# A minibinder across the helix and strand edge of a peptidase S26 domain

The surface covered by this binder had two parts: a greasy helical stretch near the target's N-terminus, and the neighboring beta strands, where exposed backbone lay among hydrophobic and basic side chains. The target was a peptidase S26 domain-containing protein from an Actinomycetota bacterium, and the binder was a 68-residue miniprotein.

Target sequence: MRIFDGVLRLFSIERARVKGPSMEPTLRDGQVIWVRMATEPISREHLEELRGRVVIIERDEMPGIYLIKRLEKVHGDLIWIEGDNKESDFGDLQHDSKKFDWLSRHTIKGFALRTFPRN

Starting binder: SLRDSPPIITTVTRAQLERGSRELYRAAAEHDVEVGVELLADADASGERVEVRIVIPPDAVPDRPRLV

Modelled complex:
Amino acid sequence: MRIFDGVLRLFSIERARVKGPSMEPTLRDGQVIWVRMATEPISREHLEELRGRVVIIERDEMPGIYLIKRLEKVHGDLIWIEGDNKESDFGDLQHDSKKFDWLSRHTIKGFALRTFPRN
Amino acid sequence: SLRDSPPIITTVTRAQLERGSRELYRAAAEHDVEVGVELLADADASGERVEVRIVIPPDAVPDRPRLV
Repeated sequence: MRIFDGVLRLFSIERARVKGPSMEPTLRDGQVIWVRMATEPISREHLEELRGRVVIIERDEMPGIYLIKRLEKVHGDLIWIEGDNKESDFGDLQHDSKKFDWLSRHTIKGFALRTFPRN
Repeated sequence: SLRDSPPIITTVTRAQLERGSRELYRAAAEHDVEVGVELLADADASGERVEVRIVIPPDAVPDRPRLV
């Protein structure tokens, strides 16, 4: 199972598994996706390229917990993230900007990679 | 199988492409696994970064931390 670990490092890509329904119908619970984890803080220029993309978030309030959400809005250094699943009421499990408001761009730790050419 | 693995479309440097492709095909041959990497386009005006398509069987890589 670890045949390509070195290759993944050389391409700066990783395999990750989605947990929970918050990104449905885009991503489902248990789905495996490819991601790139940033090695440096996301610049403002890169942030504009990420607008509308699926990003990986780690908040100082919950270290070691990685969220996967859509980058819905960008305002200066601030970002607004939401799950694609708009139909469900997550209550206390709402782990996006509807619960914790705007975040710093520096909370972006990675992003989902595309499986289709840019349209 | 490779058919069940969506390709990875991403931007890398030419150095990453060279080193990564060499190691990808070496490891694939060693383990008799079918893989692919294809240069699609230059990603910037300098040509230092390129857009590539990478196909690796998902069962050949480890799981990573879960994303919530």

All structures and effects on binding described here were computed, and none has been tested by experiment. Each trial applied one or more mutations to the best design so far and was judged against it.

## The two ends of the binder

Trial 1 made P65L in the binder's C-terminal strand, where the proline only grazed the target's Ala16 and Arg17. The variant scored above the starting design, and the mutation was kept. Leu65 packed against the target's Ala16 and Met37 and formed a backbone hydrogen bond with Arg17, while the binder's Asp63 settled against Arg15, Ala16 and Arg17. Proline has no amide hydrogen to donate, so replacing it probably improved strand pairing as well as hydrophobic packing.

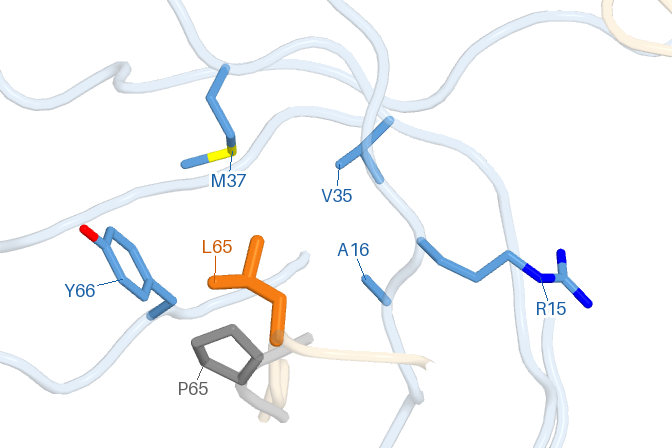
P65L with the target's Arg15, Ala16, Val35, Met37 and Tyr66, the old side chain in gray, the new one in orange and target residues in blue. In every panel, a dashed line is a polar contact in that particular model; the text counts only contacts that most of the models share.

Trial 2 combined P6R+I54R. The binder's Pro6, in a loop, brushed the target's Thr115, and Ile54, in the third strand, rested on the target's Phe11. The predicted effect was strongly negative, and the model could not place the binder reliably. A charge against Phe11 was a plausible cause, but the two mutations were not separated.

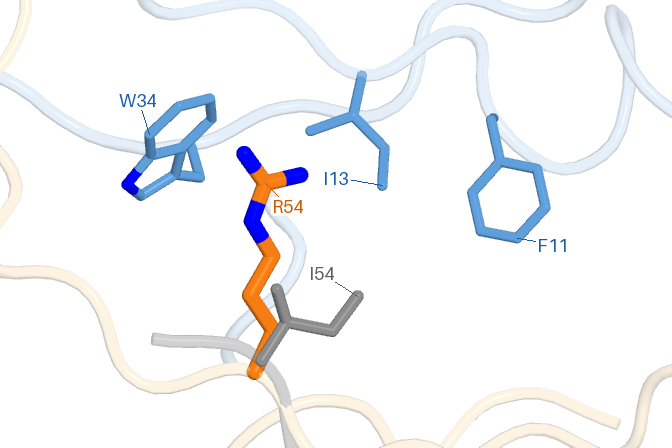
I54R with the target's Phe11, Ile13 and Trp34.

Trial 3 introduced S5W in the binder's N-terminal loop, at a serine with no persistent target contact. It scored below the best design so far. The tryptophan found no steady partner either, and elsewhere the binder's Ile56 moved from the target's Phe4 to Leu8. The local contacts did not explain the result.

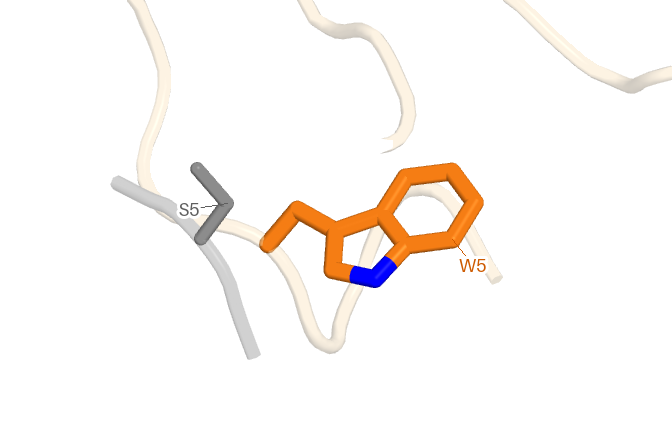
S5W, with the old binder laid onto the new pose and no target residue near enough to be drawn.

## Around the target's Leu10 and Phe11

Trial 4 shortened the binder's isoleucine on Phe11 with I54V. The predicted effect was negative. Valine still reached Phe11, but the binder's Gln16 lost its hydrogen bond to the target's Leu10 backbone, and Glu23 came off the target's Val7. Removing even one carbon may have altered how the binder sat on the target helix.

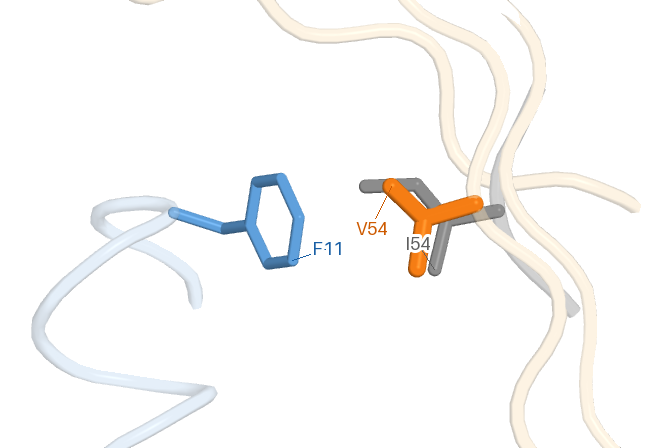
I54V with the target's Phe11.

In trial 5, Q16R replaced the glutamine in the binder's first helix that hydrogen-bonded to the target's Leu10 backbone. This variant scored far below the best design so far. Arginine kept that bond, made one to the target's Ser12 and packed on Leu10 and Phe11, but the binder's Ile9 lost its backbone pairing with the target's Arg114. The longer, charged side chain may have been accommodated at a cost elsewhere, although the contacts alone did not account for so large a drop.

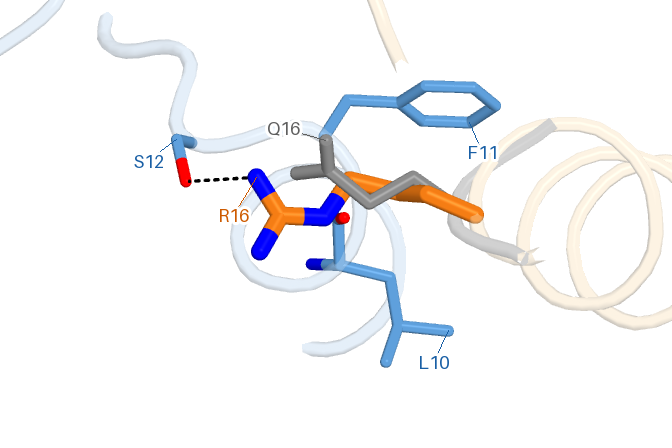
Q16R with the target's Leu10, Phe11 and Ser12.

Trial 6 exchanged the same hydrogen-bonding glutamine for an aromatic residue, Q16F. The predicted effect was strongly negative, and no dependable binding pose emerged. Phenylalanine's side chain cannot donate a hydrogen bond, yet arginine could and had also fared badly, so the site seemed to need modest size along with polarity.

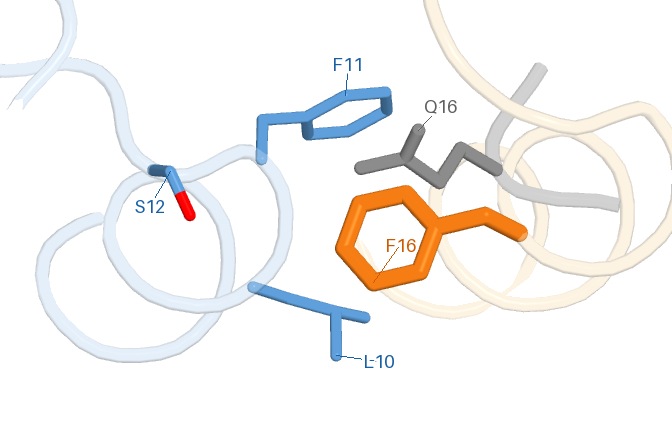
Q16F with the target's Leu10, Phe11 and Ser12.

## The target's Phe4 and its surroundings

Trial 7 paired A28G+A60K. The binder's helical Ala28 lay at the fringe of the target's Phe4, and Ala60, in the loop before the C-terminal strand, packed against it. The pair scored above the best design so far, and both mutations were carried forward. Gly28 stayed marginal and Lys60 still packed on Phe4. Lysine's aliphatic stem might have covered the ring better, but the unchanged contacts offered no clear explanation, and neither mutation could be credited alone.

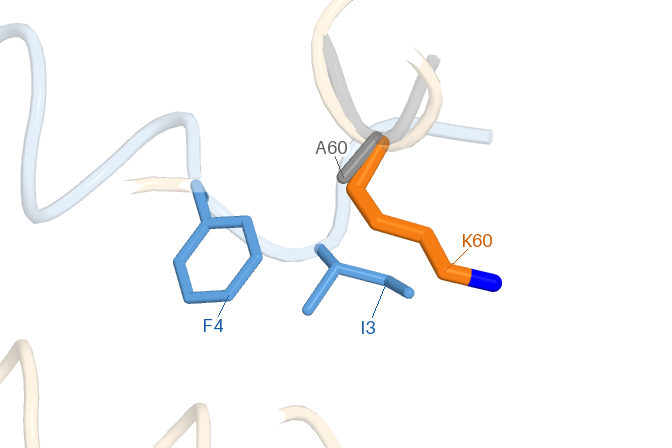
A60K with the target's Ile3 and Phe4.

Trial 8 made I56V at another binder loop residue lying on Phe4. The score fell far below that of the best design so far. Val56 touched the target's Leu8 instead of Phe4, and the binder's Ile9 left the target's Arg114 and Thr115. Valine was probably too short to hold the same packing around the ring.

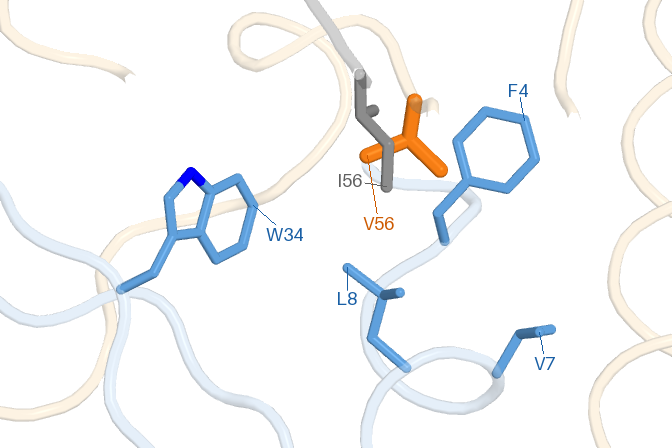
I56V with the target's Phe4, Val7, Leu8 and Trp34.

Trial 9 brought together T11I+V33I+P58E. The binder's Thr11, in the first strand, hydrogen-bonded through its backbone to the target's Arg36. In the binder's loops, Val33 packed on Phe4, and Pro58 made a backbone hydrogen bond to the target's Arg15. The predicted effect was positive, and all three mutations were retained. Ile11 preserved the Arg36 bond, Ile33 reached the target's Ile3 as well as Phe4, and Glu58 formed a salt bridge with Arg15. Wider hydrophobic coverage and charge pairing could both have helped. The binder's Ile9 lost its pairing with Arg114 here too, suggesting that this contact was dispensable and was not the whole explanation for earlier drops.

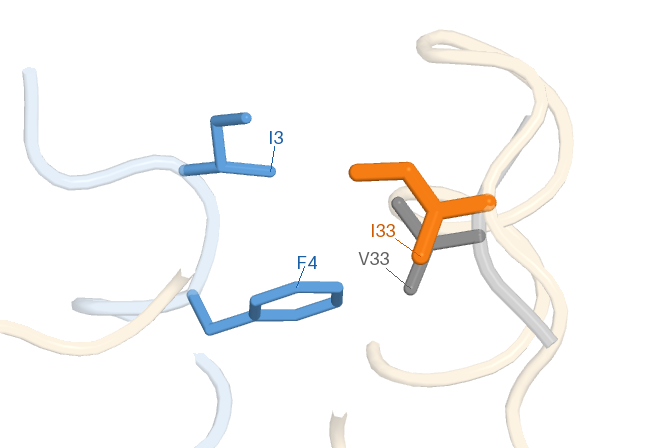
V33I with the target's Ile3 and Phe4.

## The binder's strands and the loop at Arg15

Trial 10 tested L17V+L67Y. The binder's helical Leu17 made only glancing contact with the target's Phe11. Leu67, in the C-terminal strand, packed on the target's Ala16, Ile56 and Ile68 and paired with the backbone of Arg17 and Lys19. The combination scored far below the best design so far. Val17 remained peripheral, while Tyr67 kept the packing and added the target's Tyr66 but lost the Arg17 bond. The binder's Leu65 also lost a backbone bond to Arg15. The ring may have disturbed strand pairing, though this trial could not exclude a cost from valine in the helix.

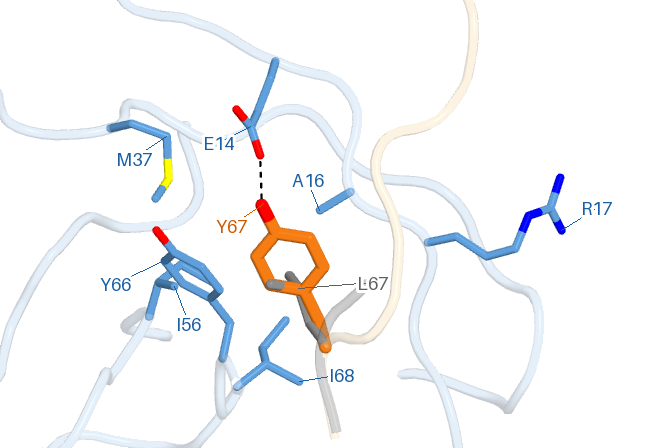
L67Y with the target's Ala16, Arg17, Met37, Ile56, Tyr66 and Ile68.

Trial 11 placed V61W in the binder's loop, where valine touched the target's Phe4, Arg15 and Trp34 and made a backbone hydrogen bond to Arg15. The predicted effect was large and negative. Tryptophan still packed on Arg15 and Trp34, but the Phe4 contact and the hydrogen bond were gone. A compact side chain apparently fitted better at this junction of the target's helix and sheet.

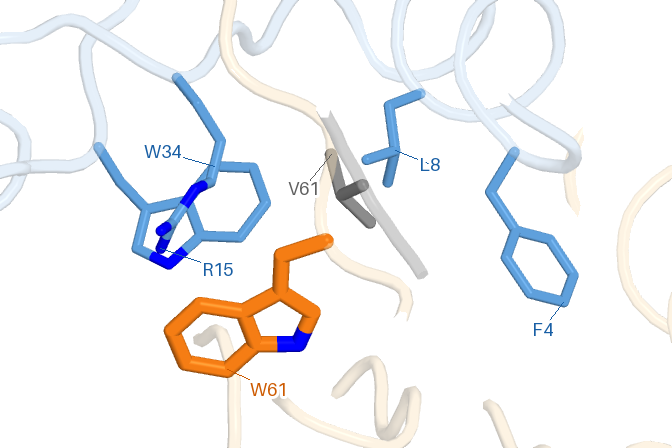
V61W with the target's Phe4, Leu8, Arg15 and Trp34.

With I56W, trial 12 returned to the binder's isoleucine on Phe4. It scored far below the best design so far. Trp56 spread across the target's Phe4, Val7, Leu8, Ile13 and Trp34, so more contact did not mean a better predicted fit. Taken with the valine result, this suggested a space closely matched to isoleucine.

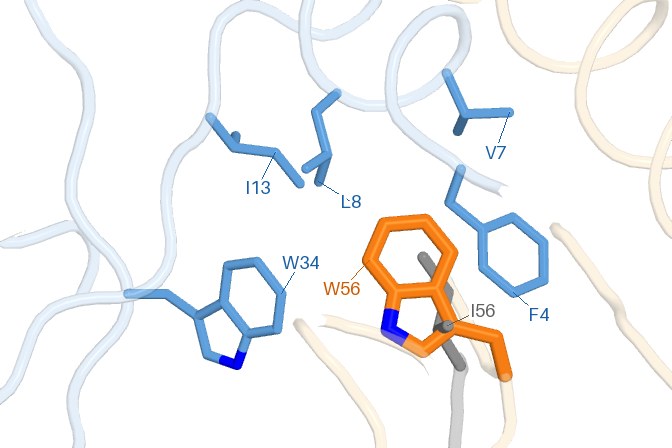
I56W with the target's Phe4, Val7, Leu8, Ile13 and Trp34.

Trial 13 made E58M, replacing the binder's glutamate that was salt-bridged to the target's Arg15. The predicted effect was negative. Methionine packed on the target's Val32 and Trp34 and made a backbone hydrogen bond to Arg15, but these apparently did not compensate for the lost charge pair.

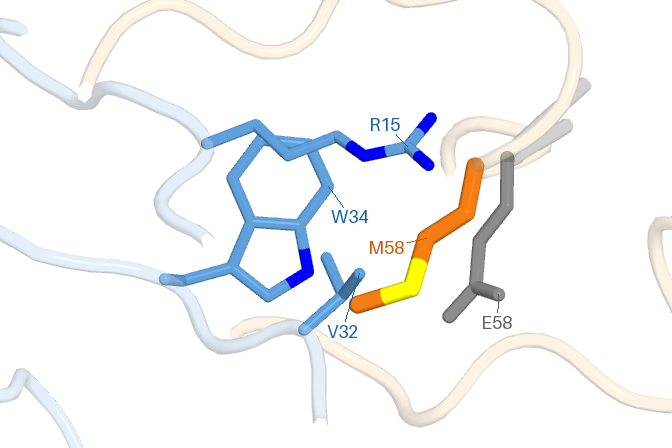
E58M with the target's Arg15, Val32 and Trp34.

Trial 14 applied L67Y alone, at the binder's leucine nestled among the target's Ala16, Ile56 and Ile68. The variant scored far below the best design so far. Tyr67 left that pocket, packed on the target's Lys19 and paired with the backbone of Tyr66 and Ile68, which suggested a slipped strand. Tyrosine was thus sufficient for a large predicted loss without L17V.

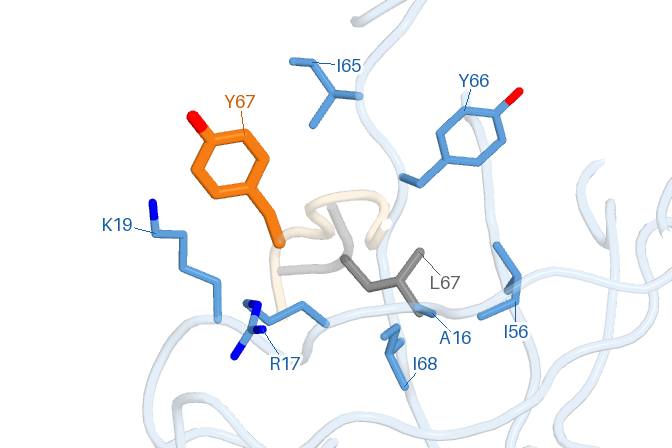
L67Y with the target's Ala16, Arg17, Lys19, Ile56, Tyr66 and Ile68.

Trial 15 combined I11V+H31Y+K60R. The binder's Ile11 made the backbone bond to the target's Arg36, His31 in the helix packed on Ile3, and Lys60 lay on Phe4. Together the mutations scored below the best design so far. Val11 kept its bond, Tyr31 added the target's Met1, and Arg60 stayed on Phe4 while forming backbone bonds with Ile3 and Phe4. However, the binder's Ile56 and Val61 came off Phe4, and Ile33 came off Ile3. This rearranged packing may have outweighed the gains, with no single mutation identifiable as the cause.

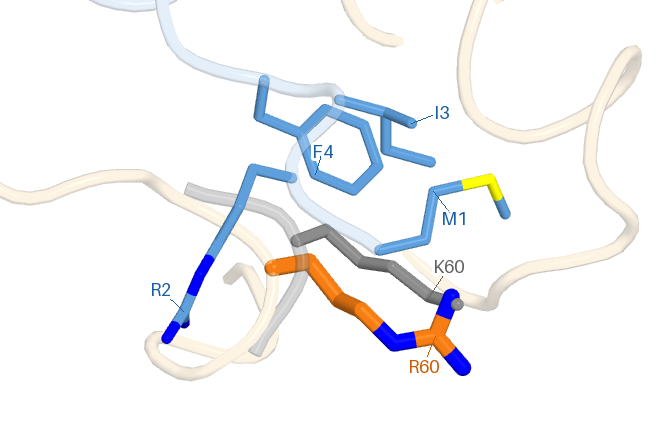
K60R with the target's Met1, Arg2, Ile3 and Phe4.

In trial 16, L67F changed the binder's leucine in the pocket formed by the target's Ala16, Ile56 and Ile68. The predicted effect was negative, though less severe than with tyrosine. Phe67 kept leucine's packing and backbone bonds and also reached the target's Val35 and Tyr66, but the binder's Leu65 lost its backbone bond to Arg15. A ring probably crowded the strand, and tyrosine's hydroxyl may have added a further penalty in this nonpolar site.

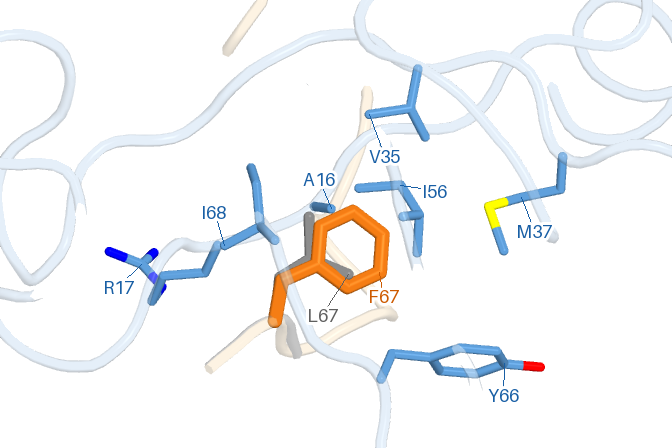
L67F with the target's Ala16, Arg17, Val35, Met37, Ile56, Tyr66 and Ile68.

Trial 17 introduced I8W in the binder's first strand, where isoleucine packed on the target's Trp34. It scored far below the best design so far. Trp8 added the target's Leu8 and Ile13, but the binder's Gln16 traded its Ser12 bond for the Leu10 backbone, Glu23 lost Val7, and Ile33 lost Ile3. The indole may have wedged against the target helix and shifted it.

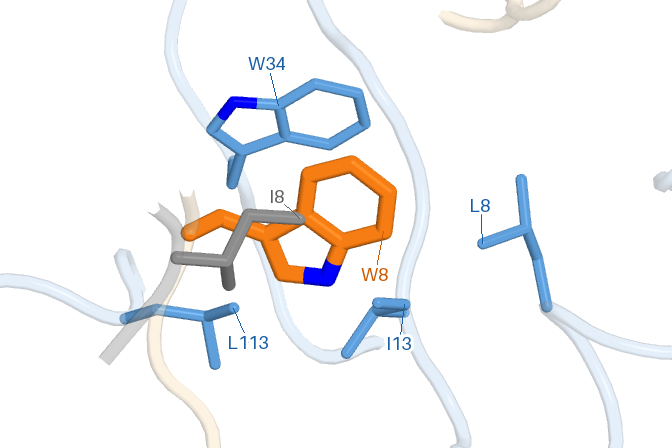
I8W with the target's Leu8, Ile13, Trp34 and Leu113.

## The complete interface

The best design overall came from trial 9 and carried T11I+A28G+V33I+P58E+A60K+P65L. It scored far above the starting design, and its interface was predicted with confidence.

Final binder: SLRDSPPIITIVTRAQLERGSRELYRAGAEHDIEVGVELLADADASGERVEVRIVIPEDKVPDRLRLV

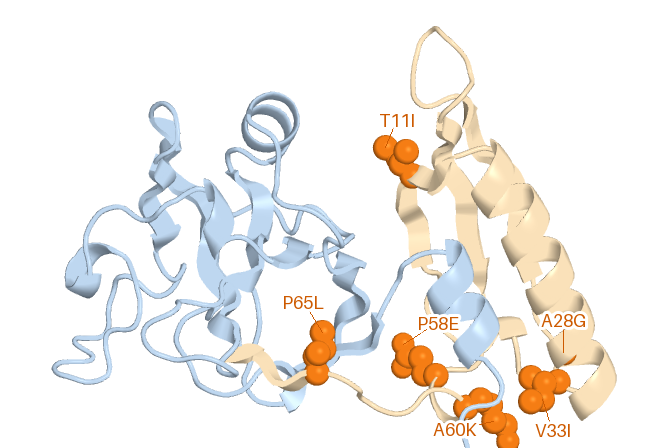
The whole final complex, with the target in pale blue, the binder in pale orange and side chains that differ from the start as orange spheres.

## What this target wants from a binder

The predictions favored a binder strand with its backbone free to pair along the target's Arg15 to Lys19 and with Tyr66 and Ile68. On that strand, leucine suited binder position 65, against the target's Ala16 and Met37, and position 67, in the adjoining hydrophobic pocket.

Around the target's N-terminal helix, they favored closely fitted aliphatic side chains. The binder's Leu24, Ala27, Ile33, Val35, Ile56 and Val61 surrounded Phe4, with Ile54 on Phe11 and Ile8 on the nearby Trp34. Among polar residues, the models preferred glutamine at binder position 16, beside the target's Leu10 and Ser12, and glutamate at 58, opposite Arg15. The binder's Asp63 also paired with Arg17, and positions 10 and 11 hydrogen-bonded to Arg36, though these contacts were not tested in isolation.

The predictions argued against proline at binder position 65, shortening the isoleucines at 54 and 56, and large aromatic rings at 8, 16, 56, 61 or 67. Bulkier residues often touched more of the target yet scored lower, so the modeled preference was for side chains that filled their space without disturbing the neighboring packing or strand pairing.